The target was a STAS/SEC14 domain-containing protein from Rheinheimera, and the chain used may be only one domain of it. The binder was a 67-residue minibinder. All structures and outcomes below were computed, and nothing here was measured in the laboratory.

Target sequence: MKDAKPAYELCLEQQTLWVRAIGVWTSRDIREYIGDFRDIVQPIIDRPWALVLDVRDWQTSPKEIFAGVTDNSNWCVQHGLAHVIALLPADHVIGWQFLKATAIEMPDALVRQRADTADEARRNLFAAGFLEVNVLPEDQKTG

The site combined helices, strand ends and loops. Target F66, V69, F98 and L99 gave it greasy helical surface, and L51, L53, L81, V84 and L110 lined a second nonpolar area. Charged and polar groups sat among them: K63, D71, S73, E105, D108 and R112.

Starting binder: QDPNAVVVTIKAASEEEMVEQMQKAIKKANGRRLIVDFDYDEEEVDPEQARFFSILALLASFYYYPQ

Modelled complex:
């Protein structure tokens, strides 16, 4: 309660990095995000890994942060990213449909998916071998 | 950088215009590497439109080679 909602939340779970982007980002937010992102993911980038991008609560204008976002996406692909899942707001699914319909063939094996919920993303990652447990740990059960 | 890459700047006022411009860019690339630069006028785009463009730009960074 004494702090505003953070700009991002990062959680490393087995071979999956969970990212939640929140609110309106500043140049400081993107800079800190990239640093924290790359620090937390170090233990798993020596093998294929997965990324969940939860942008359902993200409100930022991207103009001054686009270079950072793009740099980090490229960095992920260059460092073993094998699977990426975007959690999109329900009323913004058209962007995903557009990207699927217009995707160009990339010289990589990266699997790119969309999910409606974290539970759906978890099922997909479990099936693909990036998670060994289909249930979120303690923060889902400590009610 | 890549002499065979097609570089396009997408400057759109709406989600529908963004989609149309991306479709044209992909046809123009015709199988070549596509580098897409999204340019928004932050003063003219309301918060929900800015959110949509931000999400689209993030997703596109994995599907194309935006700068």
């Amino acid at each position: 309660m004494k702090d505003a909602k953070p700009a991002y939340e990062l959680c490393l779970e087995q071979q999956t990095l969970w990212v939640r982007a929140i609110g309106v980002w500043t140049s400081r937010d993107i800079r800190e995000y990239i640093g924290d992102f790359r620090d937390i993911v170090q233990p798993i980038i020596d093998r294929p890994w997965a990324l969940v991008l939860d942008v359902r609560d993200w409100q930022t204008s991207p103009k001054e942060i686009f270079a950072g976002v793009t740099d980090n996406s490229n960095w992920c692909v260059q460092h073993g990213l094998a699977h990426v899942i975007a959690l999109l707001p329900a009323d913004h699914v058209i962007g995903w449909q557009f990207l699927k319909a217009t995707a160009i063939e990339m010289p990589d094996a990266l699997v790119r998916q969309r999910a409606d919920t974290a539970d759906e993303a978890r099922r997909n990652l479990f099936a693909a071998g990036f998670l060994e447990v289909n249930v979120l740990p303690e923060d889902q059960k400590t009610g | 950088q890549d002499p065979n890459a097609v570089v396009v700047t997408i400057k759109a006022a709406s989600e529908e215009e963004m989609v149309e411009q991306m479709q044209k860019a992909i046809k123009k690339a015709n199988g070549r590497r596509l580098i897409v630069d999204f340019d928004y006028d932050e003063e003219e785009v309301d918060p929900e439109q800015a959110r949509f463009f931000s999400i689209l730009a993030l997703l596109a960074s994995f599907y194309y080679y935006p700068q």

In the starting model, binder helix 1 lay near target F98 and T102. Helix 2 carried much of the contact, from R51 near the target's R56–Q59 loop to F62 in the L51/L53/L81/V84/L110 area. The binder's tail, from Y63 onward, reached toward target L99, M106 and R112. Each design below was compared with the parent, the best design so far.

The first design carried L34M, in binder strand 2. L34 had made no lasting contact with the target. Against the target, the L34M variant was predicted to perform on par with the parent, which was kept. M34 made no lasting contact either, though nearby binder F38 lost its packing against target F66. One nonpolar side chain had replaced another away from the interface, which probably explains the small effect.

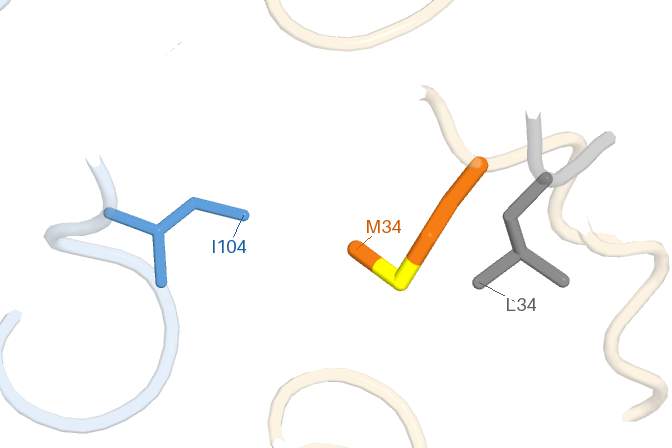
Close-up of L34M, with the old side chain gray, the new one orange and target residue I104 blue. Here and below, any dashes link polar atoms that lie close in one sampled model; the text goes by what most predictions agree on, which may be fewer bonds.

The next design joined I26F in helix 1 with S61F in helix 2. I26 had rested on target T102, and S61 had hydrogen-bonded to target S73. Binding under I26F/S61F was predicted to be impaired, and the parent stayed. Neither new phenylalanine was placed with confidence. Both mutations added bulk, and S61F also removed a polar group, so poor fit is a plausible reason; the pair does not show which mutation mattered more.

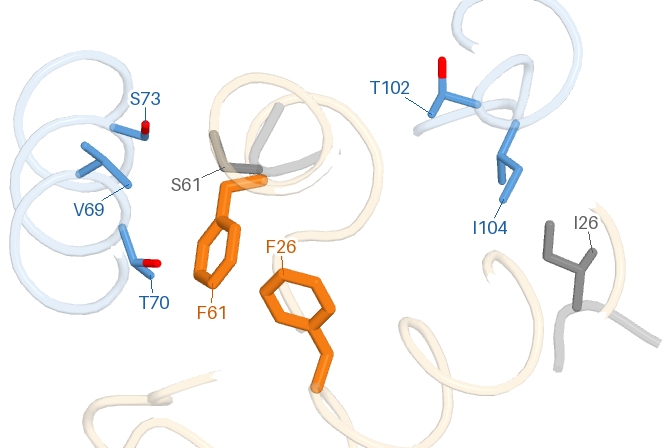
Close-up of I26F and S61F, with target residues V69, T70, S73, T102 and I104.

F52Y came next, in helix 2, where F52 had lain against target H92. The predicted outcome for binding was no change, and the parent was retained. Y52 still lay against H92. The aromatic ring was conserved, and the added hydroxyl made no recorded new contact, which fits the flat result.

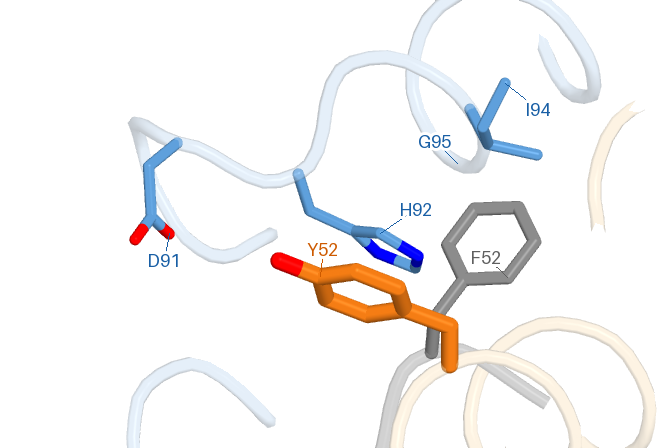
Close-up of F52Y, with target residues D91, H92, I94 and G95.

P47V/E48A altered the start of helix 2, where neither P47 nor E48 had held a lasting target contact. In this binder, the pair was predicted not to alter binding, so the parent was unchanged. V47 only grazed target Q59, and A48 touched nothing steadily. Both positions probably sat too far out to matter much.

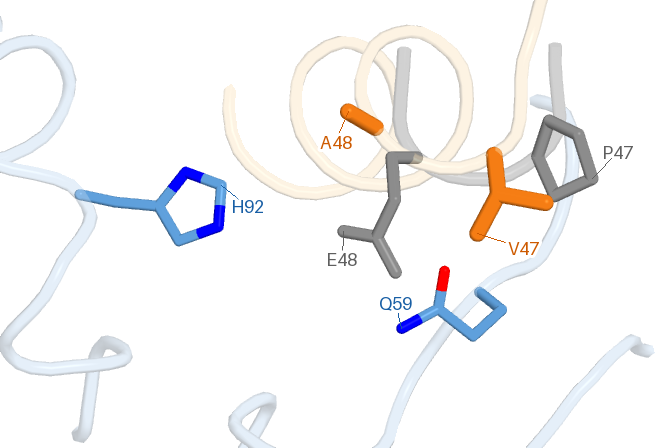
Close-up of P47V and E48A, with target residues Q59 and H92.

E15K/A50L paired a charge reversal in helix 1 with a larger nonpolar side chain in helix 2. E15 had made no lasting target contact, while A50 had brushed target T60 and P62. In this model, E15K/A50L appeared to leave the binder better at binding the target, and both mutations were carried into the new parent. K15 formed a salt bridge with target D91, and L50 packed against T60. Opposite charge and added nonpolar surface may both have helped, but the two were never separated. Binder E48 also came close to D91, a like-charge pairing that would not be expected to help.

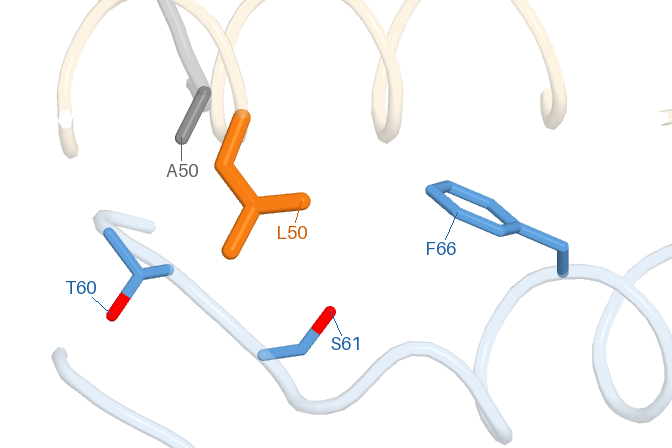
Close-up of A50L, with target residues T60, S61 and F66.

A57P was made in helix 2, where A57 had packed on target F66. Against the target, the A57P variant was predicted to perform far worse than the parent, which stayed in place. P57 had no confidently modelled position. Proline lacks the backbone NH that helices use for hydrogen bonding, so a disturbed helix 2 is the likely reason.

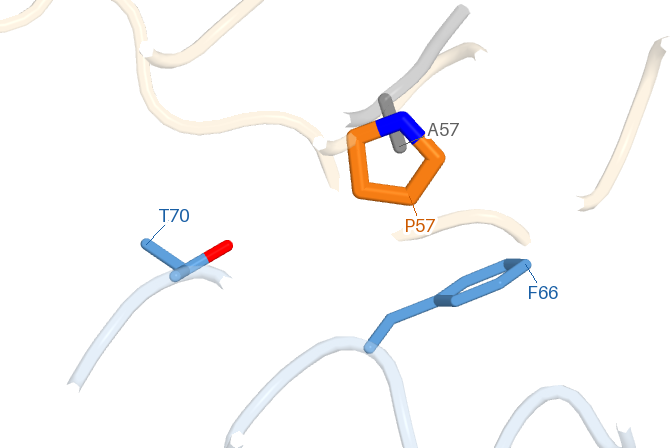
Close-up of A57P, with target residues F66 and T70.

S61A tested position 61 alone. S61 had packed on target V69 and hydrogen-bonded to target S73. Binding under S61A was predicted to be impaired, and the parent was kept. A61 still reached V69 but could not make the hydrogen bond to S73, the likeliest cause of the decline. Elsewhere, the K15–D91 salt bridge and the packing of binder F62 on target V84 were also lost.

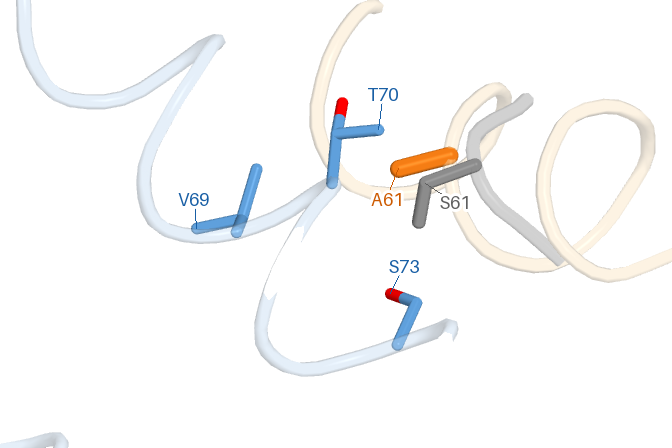
Close-up of S61A, with target residues V69, T70 and S73.

R51E/Y63K changed one residue in helix 2 and one in the tail. The side chain of R51 had hydrogen-bonded to the backbone of target R56 and W58 while packing on Q59 and P89; Y63 had packed on target A103 and R112. The predicted outcome for binding was a large decline, and the parent stayed. Neither E51 nor K63 was placed with confidence. The first mutation reversed a charge and the second replaced an aromatic ring with a charged chain, so either could have contributed.

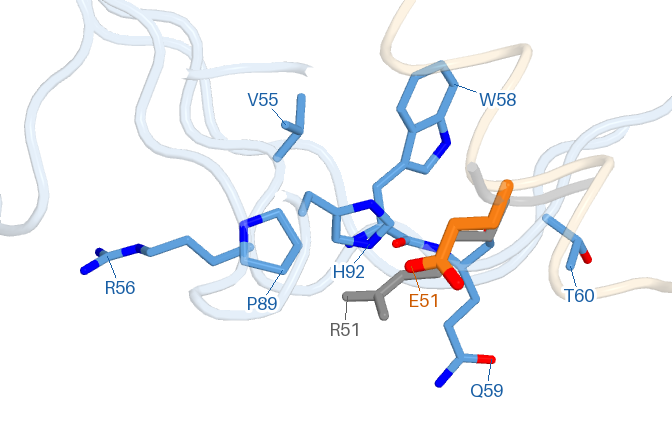
Close-up of R51E, with target residues V55, R56, W58, Q59, T60, P89 and H92.

Y40Q/Y63I removed two tyrosines. Y40 had packed on target K63, and Y63 on target A103 and R112. In this binder, the pair was predicted to reduce binding, so the parent remained. Q40 merely skimmed K63, while I63 shifted to target L99 and gave up A103 and R112. The loss of aromatic surface is a reasonable explanation, though the share owed to each position was unresolved.

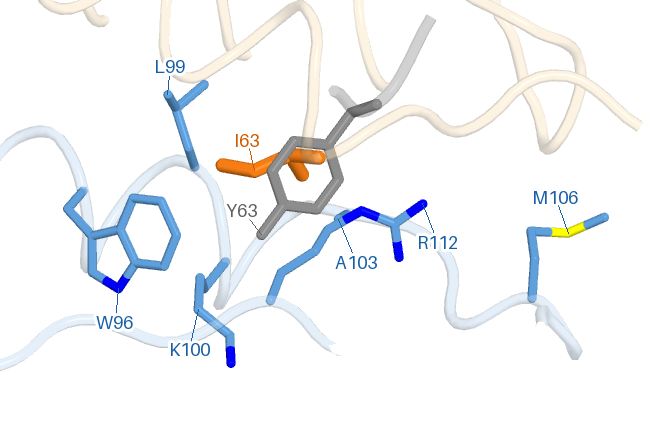
Close-up of Y63I, with target residues W96, L99, K100, A103, M106 and R112.

S61Q/Y65L returned to position 61 and added a tail mutation. S61 had packed on target V69 and hydrogen-bonded to S73; Y65 had packed on target N74. In this model, S61Q/Y65L appeared to leave the binder worse at binding the target, and the parent was not replaced. Q61 lay against V69 and S73 without the hydrogen bond, and L65 made only slight contact with N74, M106, D108 and R112. Binder S54 gained packing on T60, while the K15–D91 bridge disappeared. The longer Q61 side chain may have suited the space less well than serine, but Y65L could also have contributed.

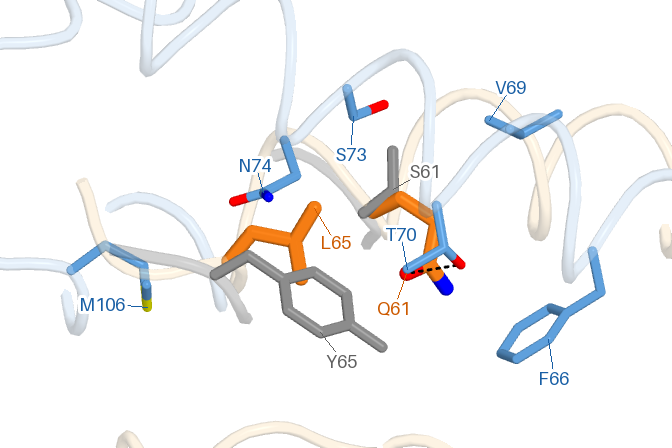
Close-up of S61Q and Y65L, with target residues F66, V69, T70, S73, N74 and M106.

I55L exchanged one nonpolar residue for another in helix 2. I55 had packed on target V55, W58, P89 and H92. Against the target, the I55L variant was predicted to perform worse than the parent, which was retained. L55 could not be placed confidently. Isoleucine and leucine are equally large but branch differently, so the likely issue was shape rather than greasiness.

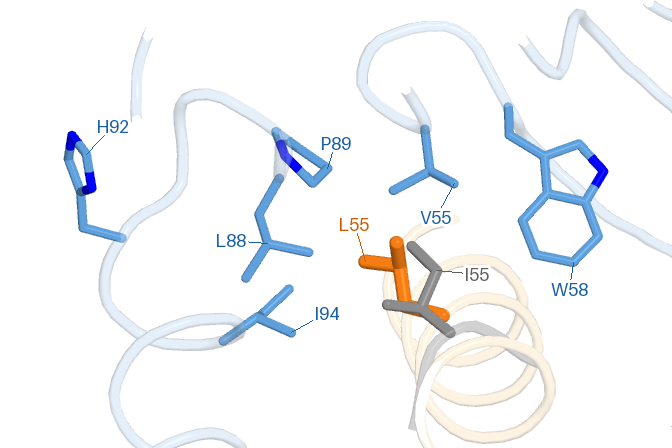
Close-up of I55L, with target residues V55, W58, L88, P89, H92 and I94.

F52L/Y63I replaced two aromatic residues with aliphatic ones. F52 had packed on target H92, and Y63 on target A103 and R112. Binding under F52L/Y63I was predicted to be impaired, and the parent stayed. The model gave neither new side chain a confident position. Losing two rings at once may explain the drop, without showing which loss weighed more.

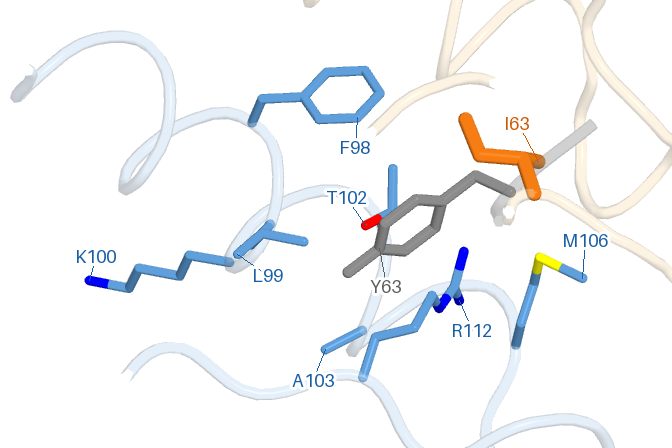
Close-up of Y63I, with target residues F98, L99, K100, T102, A103, M106 and R112.

L56F enlarged a helix 2 residue that had packed on target G95 and L99. The predicted outcome for binding was no change, and the parent was kept. F56 covered G95, L99 and also F98. Binder M22 gained packing on F98, D39 a salt bridge with K63, and R51 packing on H92, while the K15–D91 bridge was lost. The extra aromatic surface evidently fit, but any gain may have been offset elsewhere.

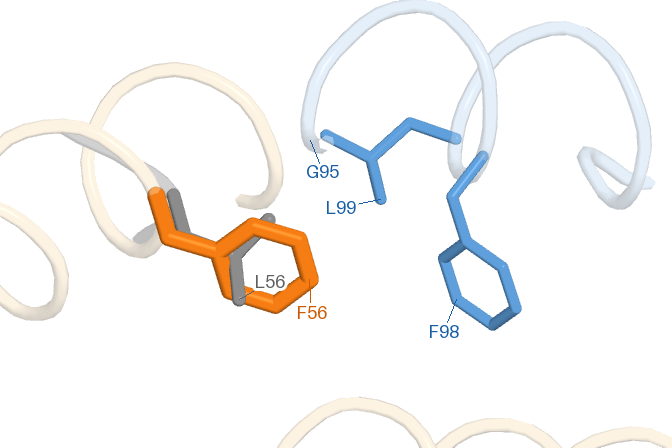
Close-up of L56F, with target residues G95, F98 and L99.

F62N/P66V changed the end of helix 2 and the tail. The F62 side chain had packed on target L53, S73, L81 and V84, while its backbone hydrogen-bonded to R112; P66 had packed on target M106. In this binder, F62N/P66V was predicted to reduce binding, and the parent remained. Neither new residue was confidently positioned. A small polar asparagine is a poor match for the largely nonpolar surroundings of F62, though P66V may have added to the loss.

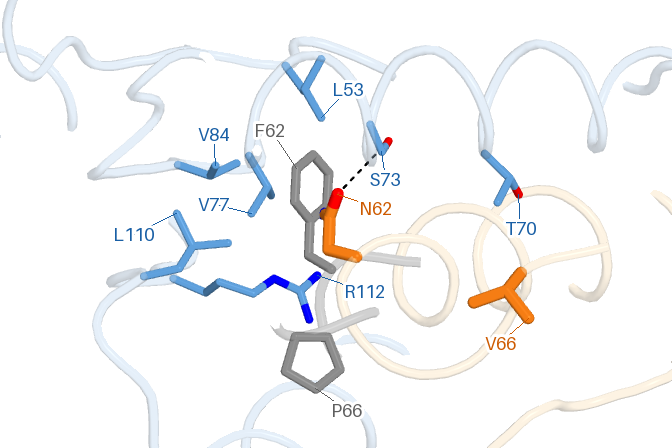
Close-up of F62N and P66V, with target residues L53, T70, S73, V77, V84, L110 and R112.

Q23I/I26V reshaped the target-facing side of helix 1. Q23 had packed on target F98 and T102, while I26 had only skimmed L99 and T102. In this model, Q23I/I26V appeared to leave the binder better at binding the target, and both mutations entered the new parent. I23 packed on F98 and A101, and V26 on F98 and M106. M22 also packed on F98, K27 on E105, and Y63 hydrogen-bonded to T102; the K15–D91 bridge and the L59–L88 contact were lost. Nonpolar side chains of modest size probably suited the F98 surface, but the two mutations' contributions were not separated.

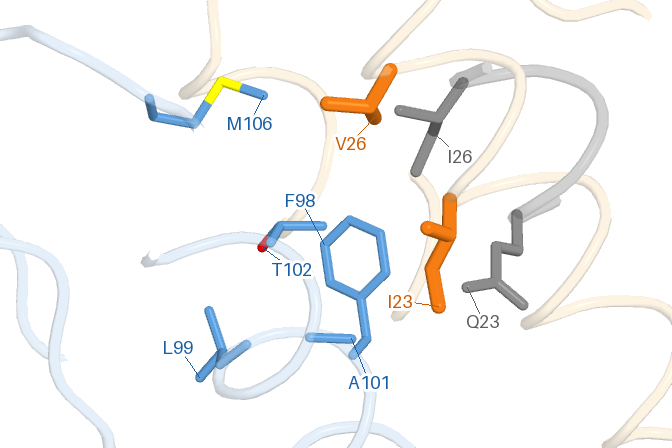
Close-up of Q23I and I26V, with target residues F98, L99, A101, T102 and M106.

F53M changed a helix 2 residue that had packed on target F66. Against the target, the F53M variant was predicted to perform better than the parent, so M53 was carried forward. Yet M53 held no lasting target contact, and K27–E105 and Y65–M106 packing also disappeared. The contacts therefore do not explain the gain.

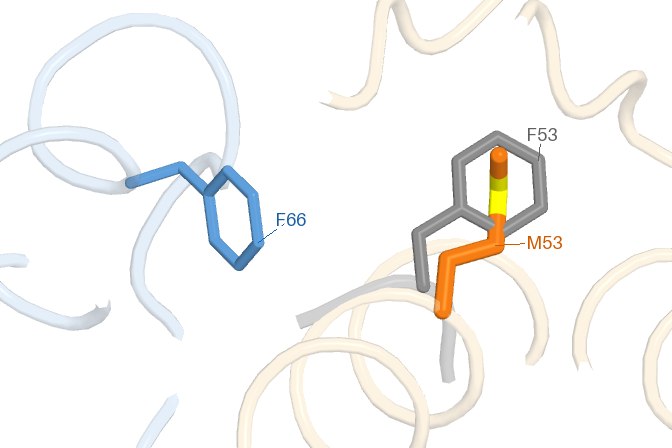
Close-up of F53M, with target residue F66.

I35T/D46T placed threonines in strand 2 and a loop, at positions where I35 and D46 had made no lasting contact with the target. Binding under I35T/D46T was predicted to be impaired, and the parent stayed. T35 just touched target F66, and T46 touched nothing steadily. Binder E42 gained a salt bridge with K63 and M53 packed on P62, but the backbone hydrogen bond from F38 to K63 was lost. These mixed changes do not clearly account for the decline.

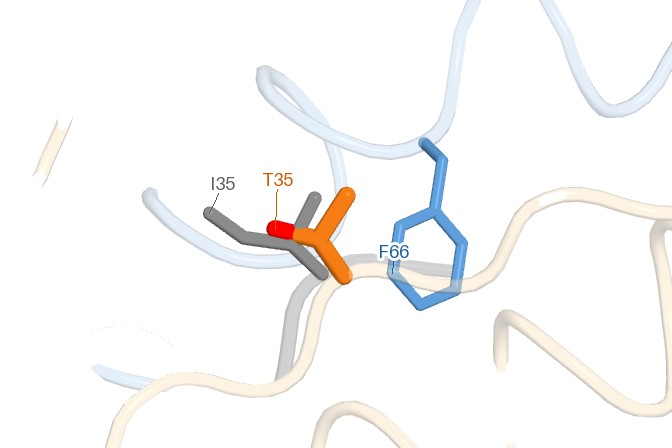
Close-up of I35T, with target residue F66.

K27E reversed a charge in helix 1. K27 had formed a salt bridge with target E105 and packed on M106. The predicted outcome for binding was no change, and the parent was kept. E27 lost both contacts, as expected for a negative residue facing negative E105. M53 gained packing on P62, while F38 again lost its backbone hydrogen bond to K63. The salt bridge apparently contributed little in this setting.

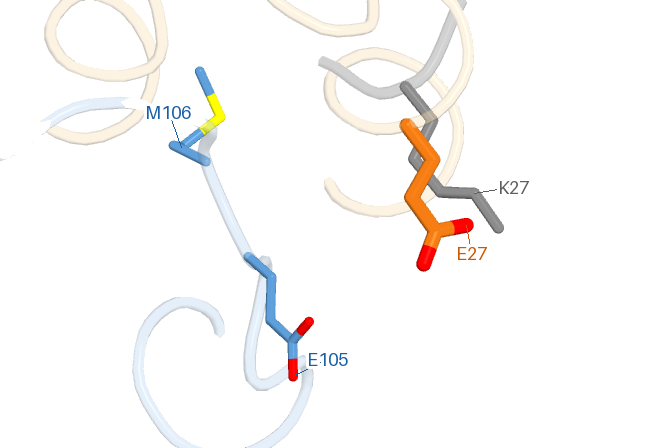
Close-up of K27E, with target residues E105 and M106.

Y63L tested position 63 alone. Y63 had hydrogen-bonded to target T102 and packed on T102, M106 and R112. In this binder, Y63L was predicted to reduce binding greatly, and the parent was unchanged. L63 still packed on F98, T102 and R112, but it had neither the ring nor the hydroxyl needed to replace tyrosine fully. K27 regained packing on E105, while F62 lost its backbone hydrogen bond to R112 and P66 its packing on Q78.

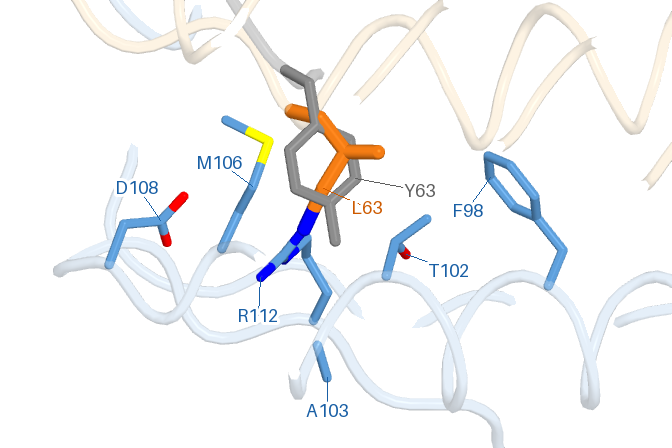
Close-up of Y63L, with target residues F98, T102, A103, M106, D108 and R112.

The overall best design was therefore the parent carrying E15K, A50L, Q23I, I26V and F53M. It was predicted to be far better than the starting binder, with a confidently modelled interface.

Final binder: QDPNAVVVTIKAASKEEMVEQMIKAVKKANGRRLIVDFDYDEEEVDPEQLRFMSILALLASFYYYPQ

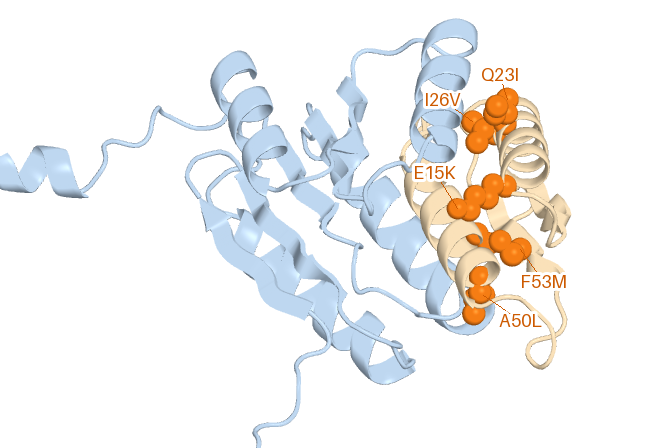
The whole final complex, with the target pale blue, the binder pale orange and the side chains that differ from the start shown as orange spheres.

For this target, the predictions favor a helix 1 with a compact nonpolar face toward target F98. V19, M22, I23 and V26 supplied it in the final model, with V26 also reaching M106. Phenylalanine at 26 is best avoided, although it was tried only alongside S61F.

Helix 2 needs closer matching. The predictions favor isoleucine at 55 near target V55, and alanine at 57, where proline was strongly disfavored. Serine at 61 is favored for its hydrogen bond to target S73; alanine alone was worse, and the phenylalanine and glutamine versions also declined in combinations. A large nonpolar F62 suits the area around target L51, L53, L81, V84 and L110, while asparagine there looks unwise, with some doubt because P66V came with it. Position 56 tolerated either leucine or phenylalanine.

At the edges, R51 is worth keeping for its side-chain hydrogen bond to the backbone of target R56, though its charge reversal was tested only with Y63K. Tyrosine at 63 has firmer support: leucine alone was far worse, and every combination replacing Y63 also declined. Its ring and hydroxyl together suit target T102, M106 and R112.

Charge pairing deserves less confidence. K15 arrived in an improved pair, but its bridge to target D91 came and went without tracking the outcome, and losing the K27–E105 bridge cost nothing noticeable. The predictions therefore favor securing the nonpolar contacts, S61 and Y63 before adding salt bridges at the rim. Positions without target contact still need care: F53M helped for reasons the contacts did not reveal, while I35T/D46T hurt.